Designing a minibinder against holo-ACP synthase

A protein surface that mixes greasy side chains with charged ones poses an awkward problem: a binder has to cover the nonpolar parts without leaving a charge cut off from both water and a partner. This site on holo-ACP synthase from Streptomycetaceae is such a surface, with leucine, methionine and tryptophan lying among arginine, lysine and glutamate on helices and a loop.

The target sequence is: MTSTAAMPKRRWNTLPTPHGEAAEMGPAHVGVDLVPLARARALVEPERAPVLRKMLTTAEYEQCTVTGRPDCEGVAGRLAAKEAVFKALRTSGRTLCWHEIEILTDAGGRPQVRLHGWTARHAATQGIAHIDVSITHDDPCAIAVALCTSEAPRLSGAASP

The starting binder, 63 residues long, is: LEVEATEAEYLENEDEFQAIGIAAARERFPEVEDLGDSVIHFEPVKIDGIDKIEISLYNLNKL

In silico complex, binder last:
């Protein structure tokens, strides 16, 4: 089943209903996670590369690599971000599929979230329109906060400036 | 850990494969109560002409 077959209906967090005037944001969910830098230091060791490559996509790995080696702070930040996004997605009965939540830094240096696979389909089923993430690190840990916001009710063919 | 299946079969049955991976991780790391720090990775592979799903298991607290 593809991710956009139907728009989920909001019922928890009602604001004035947008009927062609302004889009009402659906429910918002927050996730937060802390990752000890010590964990990232262990993962960036060369003998752990097979584990790290199962957690980071090739693109993420490349973005974390400094002088041929993964950077501890970059790794810790992405792990924290993936965990924060996973928590904000409010799944049940699933563990984090690390490759399905991809954190890539854009040209401006800001993290961008891309979802893949089952996780992407789950987010679409939940009506999630946007995922924001913020990452910071300061010894001894990295922290990430994720905000998942739902799509407003259907506005197809009627969007007004 | 390997399970004979095509990539299409995996994609059609992801919840079942997730359950298999979780059960395997609990068996391999029995003293770990929370699997939140576990890595369970699924990769379609072909071994000797047979389609399989390779399931890799790690626990980040036991590296």
């Amino acid at each position: 089943m593809t991710s956009t077959a139907a728009m989920p209906k909001r019922r928890w967090n009602t604001l004035p209903t947008p009927h062609g005037e302004a889009a009402e944001m659906g429910p918002a969910h927050v996730g937060v996670d802390l990752v000890p830098l010590a964990r990232a230091r262990a993962l960036v060791e060369p003998e752990r590369a097979p584990v790290l490559r199962k957690m980071l996509t090739t693109a993420e790995y490349e973005q974390c690599t400094v002088t041929g080696r993964p950077d501890c702070e970059g790794v810790a930040g992405r792990l924290a971000a993936k965990e924060a996004v996973f928590k904000a997605l409010r799944t049940s009965g699933r563990t984090l599929c690390w490759h399905e939540i991809e954190i890539l830094t854009d040209a401006g240096g800001r993290p961008q979230v891309r979802l893949h696979g089952w996780t992407a389909r789950h987010a679409a089923t939940q009506g999630i329109a946007h995922i924001d993430v913020s990452i910071t690190h300061d010894d001894p840990c990295a922290i990430a906060v994720a905000l998942c916001t739902s799509e407003a009710p259907r506005l197809s063919g009627a969007a007004s400036p | 850990l390997e399970v004979e299946a095509t990539e299409a079969e995996y994609l059609e049955n992801e919840d079942e494969f997730q359950a298999i991976g979780i059960a395997a991780a609990r068996e391999r790391f029995p003293e770990v109560e929370d699997l939140g720090d576990s890595v369970i990775h699924f990769e379609p592979v072909k071994i000797d002409g047979i389609d399989k799903i390779e399931i890799s298991l790690y626990n980040l607290n036991k590296l």

All structures and outcomes here are computed rather than measured, with each effect judged by comparing predicted interfaces. Each step makes one or more swaps in the running best and is compared with it.

The first step, Ile22→Leu in the binder's first helix, is predicted to impair binding. Isoleucine rests against the target's Thr95, whereas the leucine variant cannot be placed on the target with confidence. The two side chains are isomers, so the position of the branch may matter, although an uncertain structure cannot show how. The starting design remains the running best.

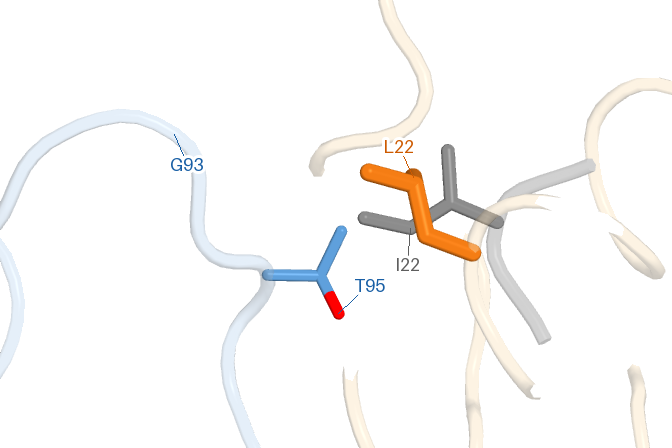
Ile22→Leu is shown with the old side chain in gray, the new one in orange, and the target's Gly93 and Thr95 in blue. The close-ups each come from a single predicted structure, whose polar contacts are dashed; a bond that most other predictions lack is treated as absent in the text.

Leu1→Met, in the binder's first strand, is predicted to improve binding. Neither side chain makes lasting contact with the target, so the contacts offer no explanation. Met1 is carried forward in the new running best.

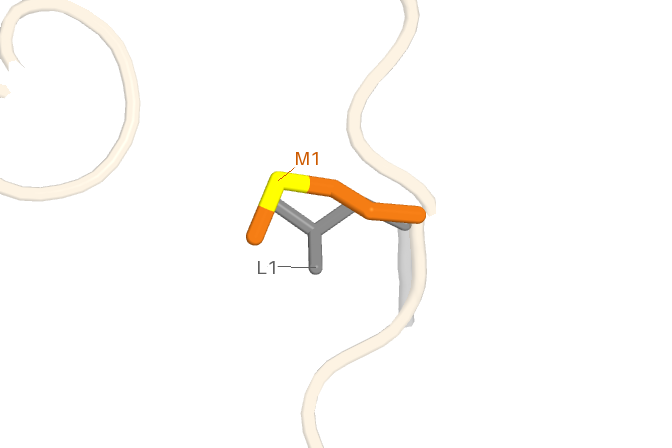
Leu1→Met is shown, with no target residue near enough to draw.

Glu12→Ala + Leu57→Ile is computed to be favorable. These positions, in the first helix and third strand, have no consistent target partner before or after. An indirect effect on the binder's fold or charge is conceivable, but neither swap can be credited alone. Both join the running best.

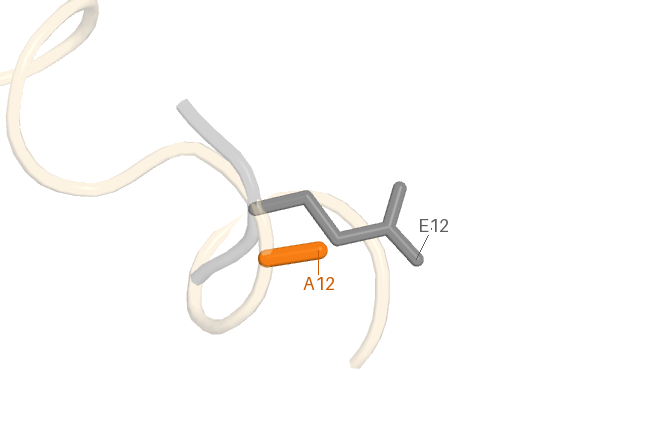
Glu12→Ala is shown, with no target residue in drawing range.

Leu63→Gln, at the binder's C-terminal end, is predicted to impair binding severely. Leucine lies against the target's Leu43, Arg48 and Val51, and glutamine trades that packing for a hydrogen bond to Arg48. A surface hydrogen bond often earns little, because water already satisfies both partners, and here it probably cannot repay the loss of nonpolar cover. The binder keeps Leu63.

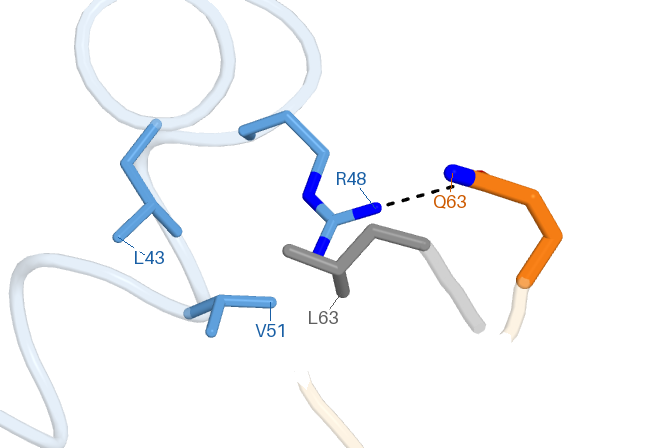
Leu63→Gln is shown beside the target's Leu43, Arg48 and Val51.

In the second strand, His41→Lys is computed to be strongly unfavorable. Histidine sits against the target's Lys54 and His99, while the lysine variant has no reliable bound arrangement. One plausible reading is that a compact, mostly neutral ring can lie beside the target's lysine where another positive charge would be repelled. The swap is dropped.

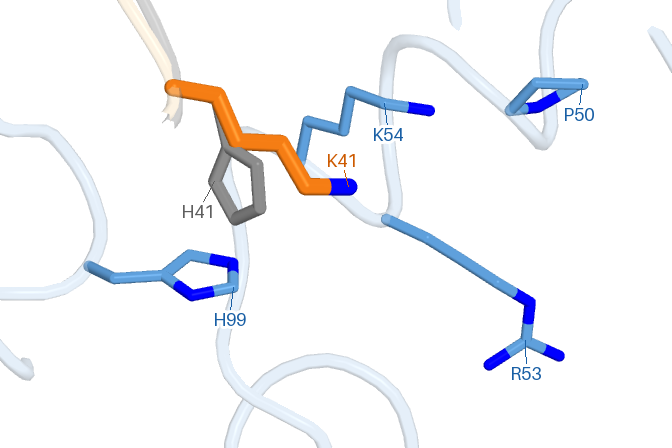
His41→Lys is shown with the variant laid onto the earlier design's pose, near the target's Pro50, Arg53, Lys54 and His99.

Leu60→Met, in the loop after the third strand, is predicted to impair binding. Leucine touches the target's Arg39, Leu43, Met55 and Trp98, and methionine keeps all but Leu43. The binder's Asn61 also loses its hydrogen bond to target Arg39, though binder Gln18 gains one to the backbone of target Thr95. Branched leucine seems to fill this space better than a slender, flexible chain, and it stays.

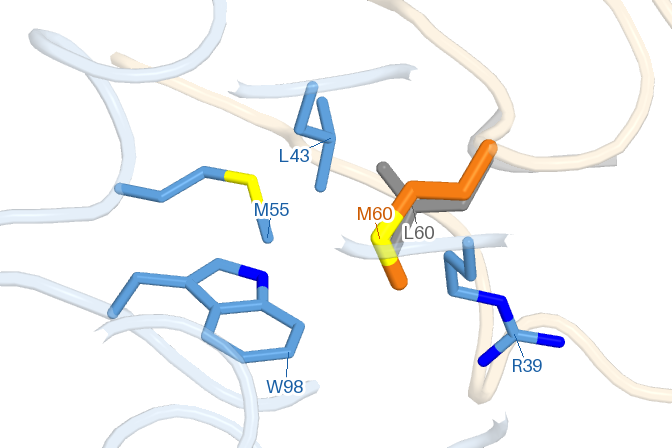
Leu60→Met is shown among the target's Arg39, Leu43, Met55 and Trp98.

Val39→Trp + Ile40→Thr, in the second strand, is computed to be highly unfavorable. Tryptophan retains valine's contacts with the target's Met55 and Trp98 and adds Lys54 and Leu96. Where isoleucine only grazes target Thr95, threonine hydrogen-bonds to it, and its backbone bonds to that of target Leu96. Binder Gln18 gains a hydrogen bond to target Arg94, and binder Phe42 meets target Cys97.

Against these gains, the binder loses Ile22's packing with target Thr95, Asp37's salt bridge to target Arg39, and Ser38's backbone hydrogen bond to target Trp98. The pair may shift how the whole binder sits, a reminder that new contacts can come at the expense of existing ones. Neither swap is kept.

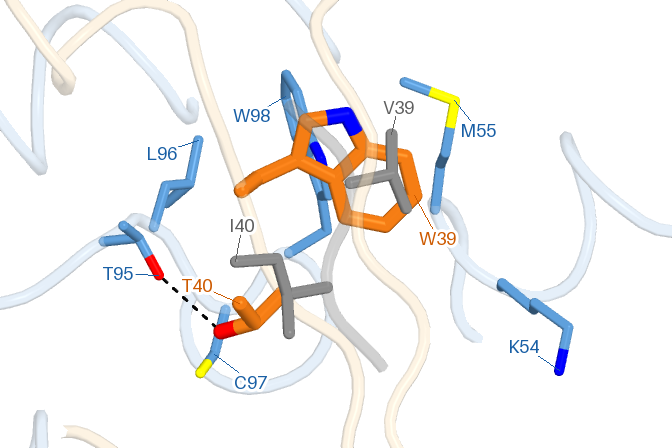
Val39→Trp + Ile40→Thr is shown with the target's Lys54, Met55, Thr95, Leu96, Cys97 and Trp98.

Glu14→Met + Ile22→Val + Leu63→Ile is predicted to impair binding. In the first helix, methionine stays against the target's Trp118, reaches Gly117 and removes a like-charge pairing with Glu100, but forfeits glutamate's salt bridge to Arg121. Valine hardly reaches target Thr95, and the terminal isoleucine loses target Val51. Binder Gln18 gains a bond to the backbone of target Thr95, while target Lys54 exchanges packing with binder Ser56 for a salt bridge with binder Glu43. Any of the losses could contribute, and the running best is unchanged.

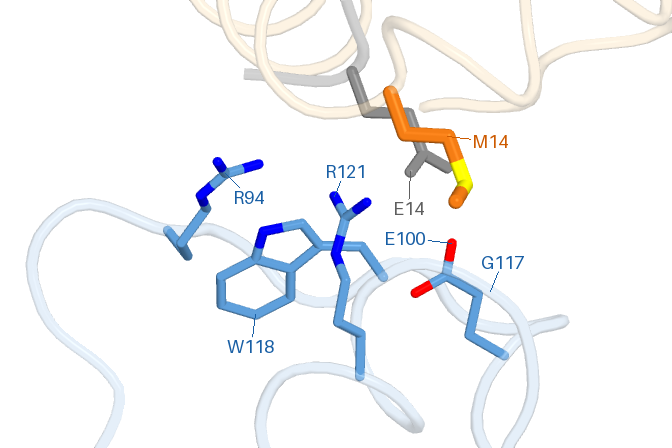
Glu14→Met is shown near the target's Arg94, Glu100, Gly117, Trp118 and Arg121.

With Gln18→Thr + Tyr58→Trp, binding is predicted to be greatly impaired. Beforehand, the helix's glutamine lies along target Arg94 and hydrogen-bonds to target Thr95, while the third strand's tyrosine covers the target's Val51 and Lys54. The variant's placement is too uncertain to read contacts from. Threonine may be too short or tryptophan too bulky, but this step cannot separate them. Both are discarded.

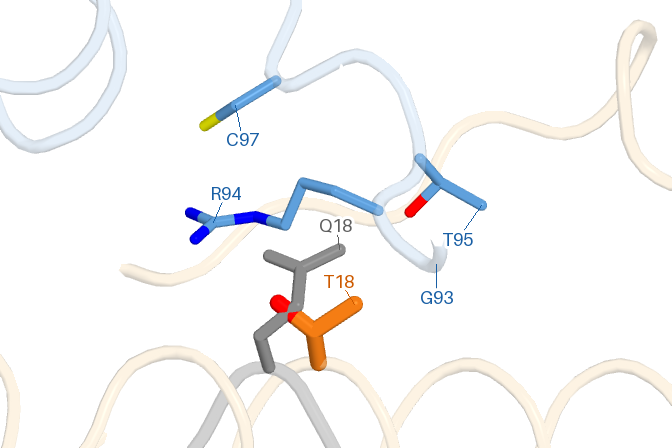
Gln18→Thr is shown beside the target's Gly93, Arg94, Thr95 and Cys97.

Ile40→Val is computed to be unfavorable. This second-strand isoleucine brushes the target's Thr95, and valine, one carbon smaller, brushes Thr95 and Leu96. Such faint contacts do not account for the result, though the missing carbon might matter to the binder's own packing. Isoleucine is retained.

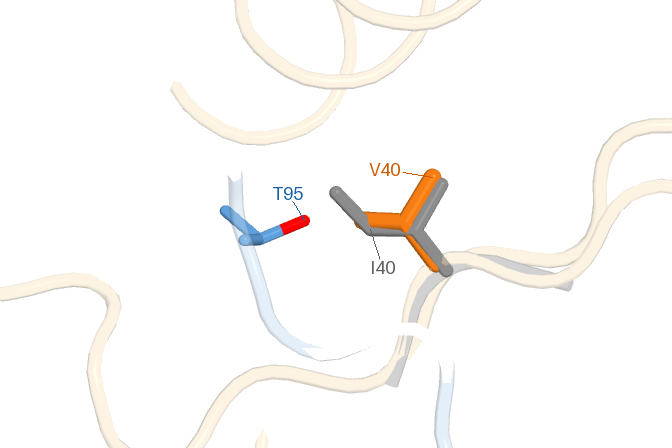
Ile40→Val is shown next to the target's Thr95.

Ser38→Leu, also in the second strand, is predicted to improve binding. Serine's backbone hydrogen bond to target Trp98 gives way to a glancing touch, so the benefit probably arises elsewhere. Binder Gln18 gains a hydrogen bond to the backbone of target Thr95, binder Tyr58 gains one to target Lys54, and binder Leu63 reaches target Ala42. The binder's Asp37 also no longer sits close to the like-charged target Glu83. This suggests a small resettling of the interface, and Leu38 enters the running best.

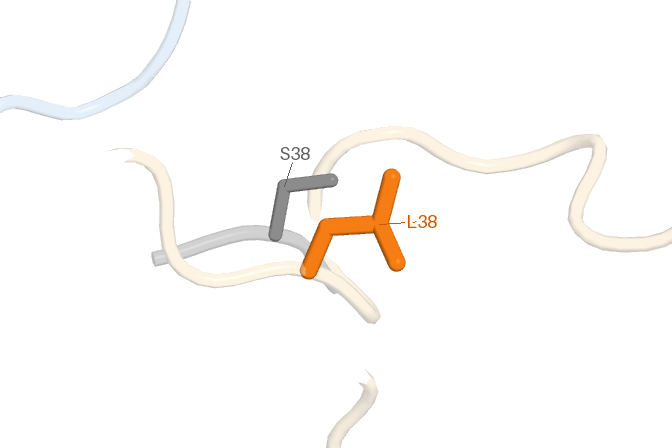
Ser38→Leu is shown, with no target residue close enough to appear.

Next door, Val39→Ala is computed to be unfavorable. Valine spans the target's Met55 and Trp98, but alanine reaches only Met55. Binder Leu60 also loses target Leu43, and target Lys54 loses its hydrogen bond with binder Tyr58 while gaining a salt bridge with binder Glu43. A lone methyl group apparently leaves this nonpolar patch underfilled, and valine stays.

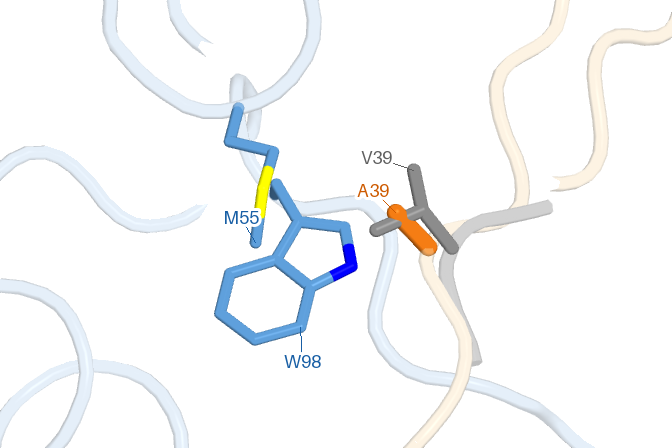
Val39→Ala is shown against the target's Met55 and Trp98.

Glu14→Ile + Ile22→Phe, both in the first helix, is predicted to impair binding sharply. The new isoleucine contacts the target's Arg94 and Trp118, shedding the repulsion from Glu100 along with the salt bridge to Arg121. Phenylalanine keeps its predecessor's contact with target Thr95 but not with Arg94, and binder Leu63 slips off target Ala42. The lost charge pair, the large ring or both may be responsible. Neither swap goes forward.

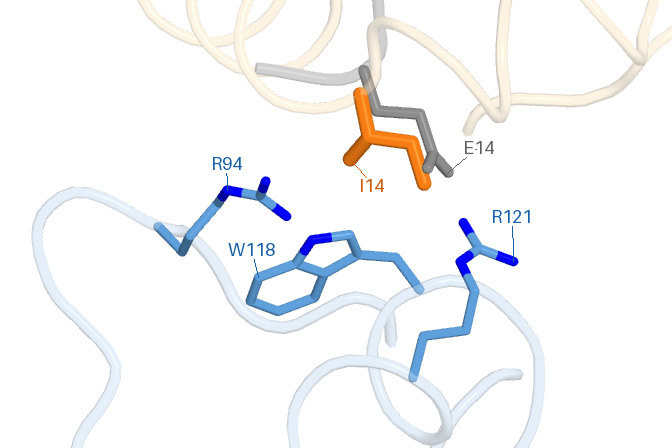
Glu14→Ile is shown with the target's Arg94, Trp118 and Arg121.

Ala19→Arg leaves predicted binding essentially unchanged. Neither residue engages the target consistently from this spot on the first helix, which may be why so large a change in size and charge is tolerated. The running best keeps alanine.

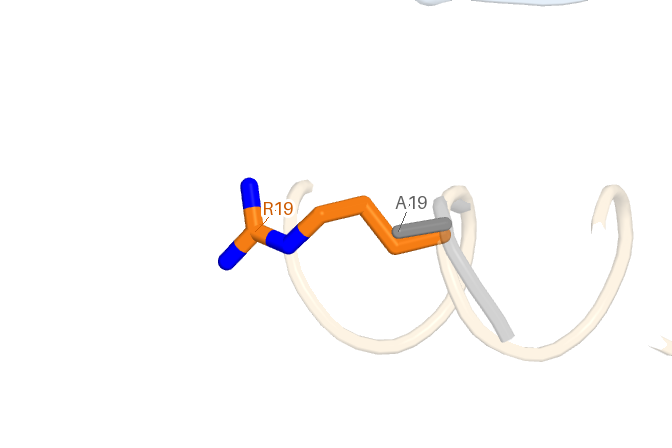
Ala19→Arg is shown, with no target residue near enough to include.

Glu14→Met + Asp37→Glu + Leu38→Ile is computed to be very unfavorable. Methionine keeps target Trp118 but cannot form the salt bridge to target Arg121. In the loop before the second strand, aspartate's salt bridge to target Arg39 dwindles to marginal contact with glutamate, so preserving a charge need not preserve its pairing. Isoleucine, like leucine, only skims target Trp98, and binder Leu63 loses target Ala42. The broken salt bridges are likely suspects, though no swap is isolated. All are rejected.

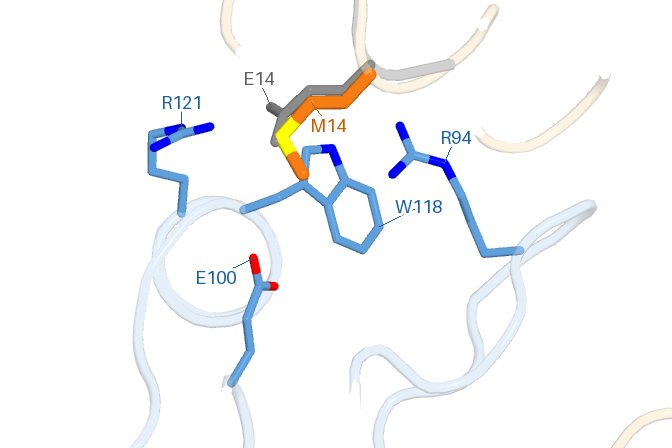
Glu14→Met is shown among the target's Arg94, Glu100, Trp118 and Arg121.

Val39→Ile is predicted to impair binding. Isoleucine still meets the target's Met55 and Trp98, yet binder Tyr58 loses its hydrogen bond to target Lys54, binder Leu60 loses target Leu43, and binder Leu63 loses target Arg48. The extra carbon may wedge the surfaces apart. Since alanine also fares worse, this position seems to have a narrow size window, and valine remains.

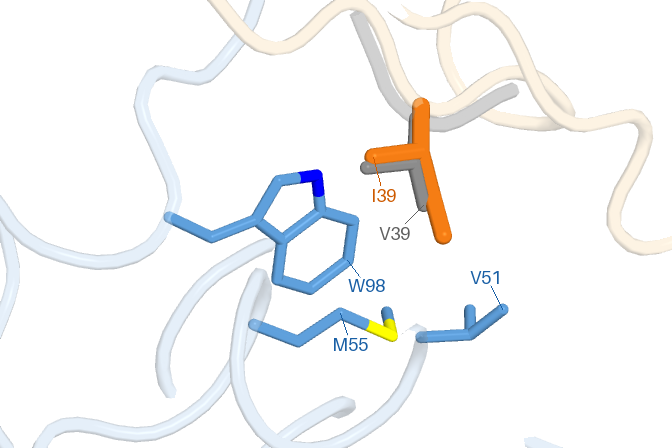
Val39→Ile is shown beside the target's Val51, Met55 and Trp98.

Glu33→Thr + Gly36→Leu + Tyr58→His is computed to be favorable. Loop position 33 has no stable target contact either way. Glycine, also in a loop, makes only fleeting contact with the target's Arg39, Glu83 and Trp98, whereas leucine nestles against the target's Glu83, Phe86, Lys87 and Leu96. Histidine preserves tyrosine's packing with target Val51 and its hydrogen bond to target Lys54, though it no longer packs against that lysine, which gains a hydrogen bond with binder Ser56. Newly buried nonpolar surface around the leucine is an attractive explanation, but the credit belongs to the set, and all three swaps are carried forward.

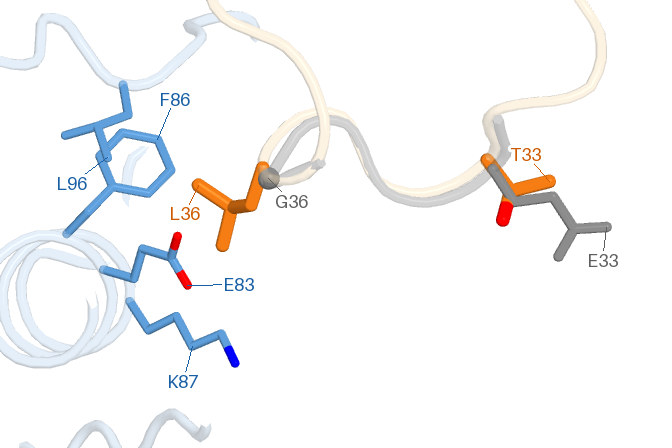
Gly36→Leu + Glu33→Thr is shown with the target's Glu83, Phe86, Lys87 and Leu96.

Ile22→Leu + Val39→Leu + Leu60→Gln is predicted to impair binding heavily. Binder position 22 shifts from target Arg94 to Thr95, and binder position 39 keeps the target's Met55 and Trp98 with a larger side chain. Glutamine touches the target's Met55 and Trp98 but gives up leucine's contacts with Arg39 and Leu43. A polar amide probably suits this patch poorly, although the other swaps may share the blame. None is kept.

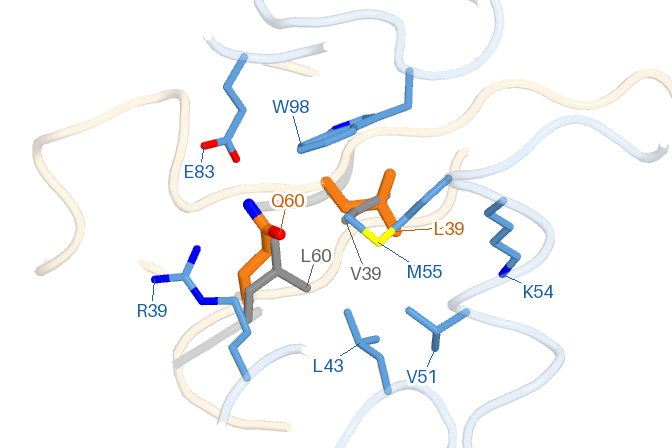
Leu60→Gln + Val39→Leu is shown near target residues including Arg39, Leu43, Met55 and Trp98.

The overall best design therefore carries Leu1→Met + Glu12→Ala + Glu33→Thr + Gly36→Leu + Ser38→Leu + Leu57→Ile + Tyr58→His. It is predicted to bind far better than the starting design, and its interface is modelled with confidence.

Its sequence is: MEVEATEAEYLANEDEFQAIGIAAARERFPEVTDLLDLVIHFEPVKIDGIDKIEISIHNLNKL

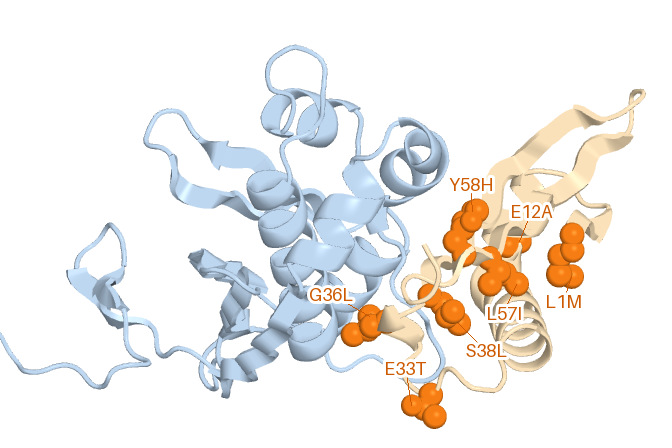
The whole final complex is shown with the target in pale blue, the binder in pale orange, and side chains that differ from the start as orange spheres.

Against this target, the predictions favor a closely fitted nonpolar center. The binder's Val39 covers the target's Met55 and Trp98, its Leu60 covers the target's Arg39, Leu43 and Met55, and its Leu63 covers the target's Ala42 and Leu43. Isoleucine is preferred over the alternatives tried at binder positions 22 and 40, and leucine over serine at 38, apparently through indirect effects. Binder Leu36 extends the packing toward the target's Phe86 and Leu96, though its support comes only from a combined step.

Around that center, the favored binder answers the target's basic residues with acidic or neutral polar groups. Its Glu14, Asp15 and Asp37 pair with the target's Arg121, Arg94 and Arg39 respectively, and its Gln18 and Asn61 hydrogen-bond to the target's Thr95 and Arg39. Its His41, Ser56 and His58 surround target Lys54. The predictions argue against lysine at binder position 41, polar replacements for the leucines at 60 and 63, anything tried that is smaller or larger than valine at 39, and combinations that sacrifice the salt bridges.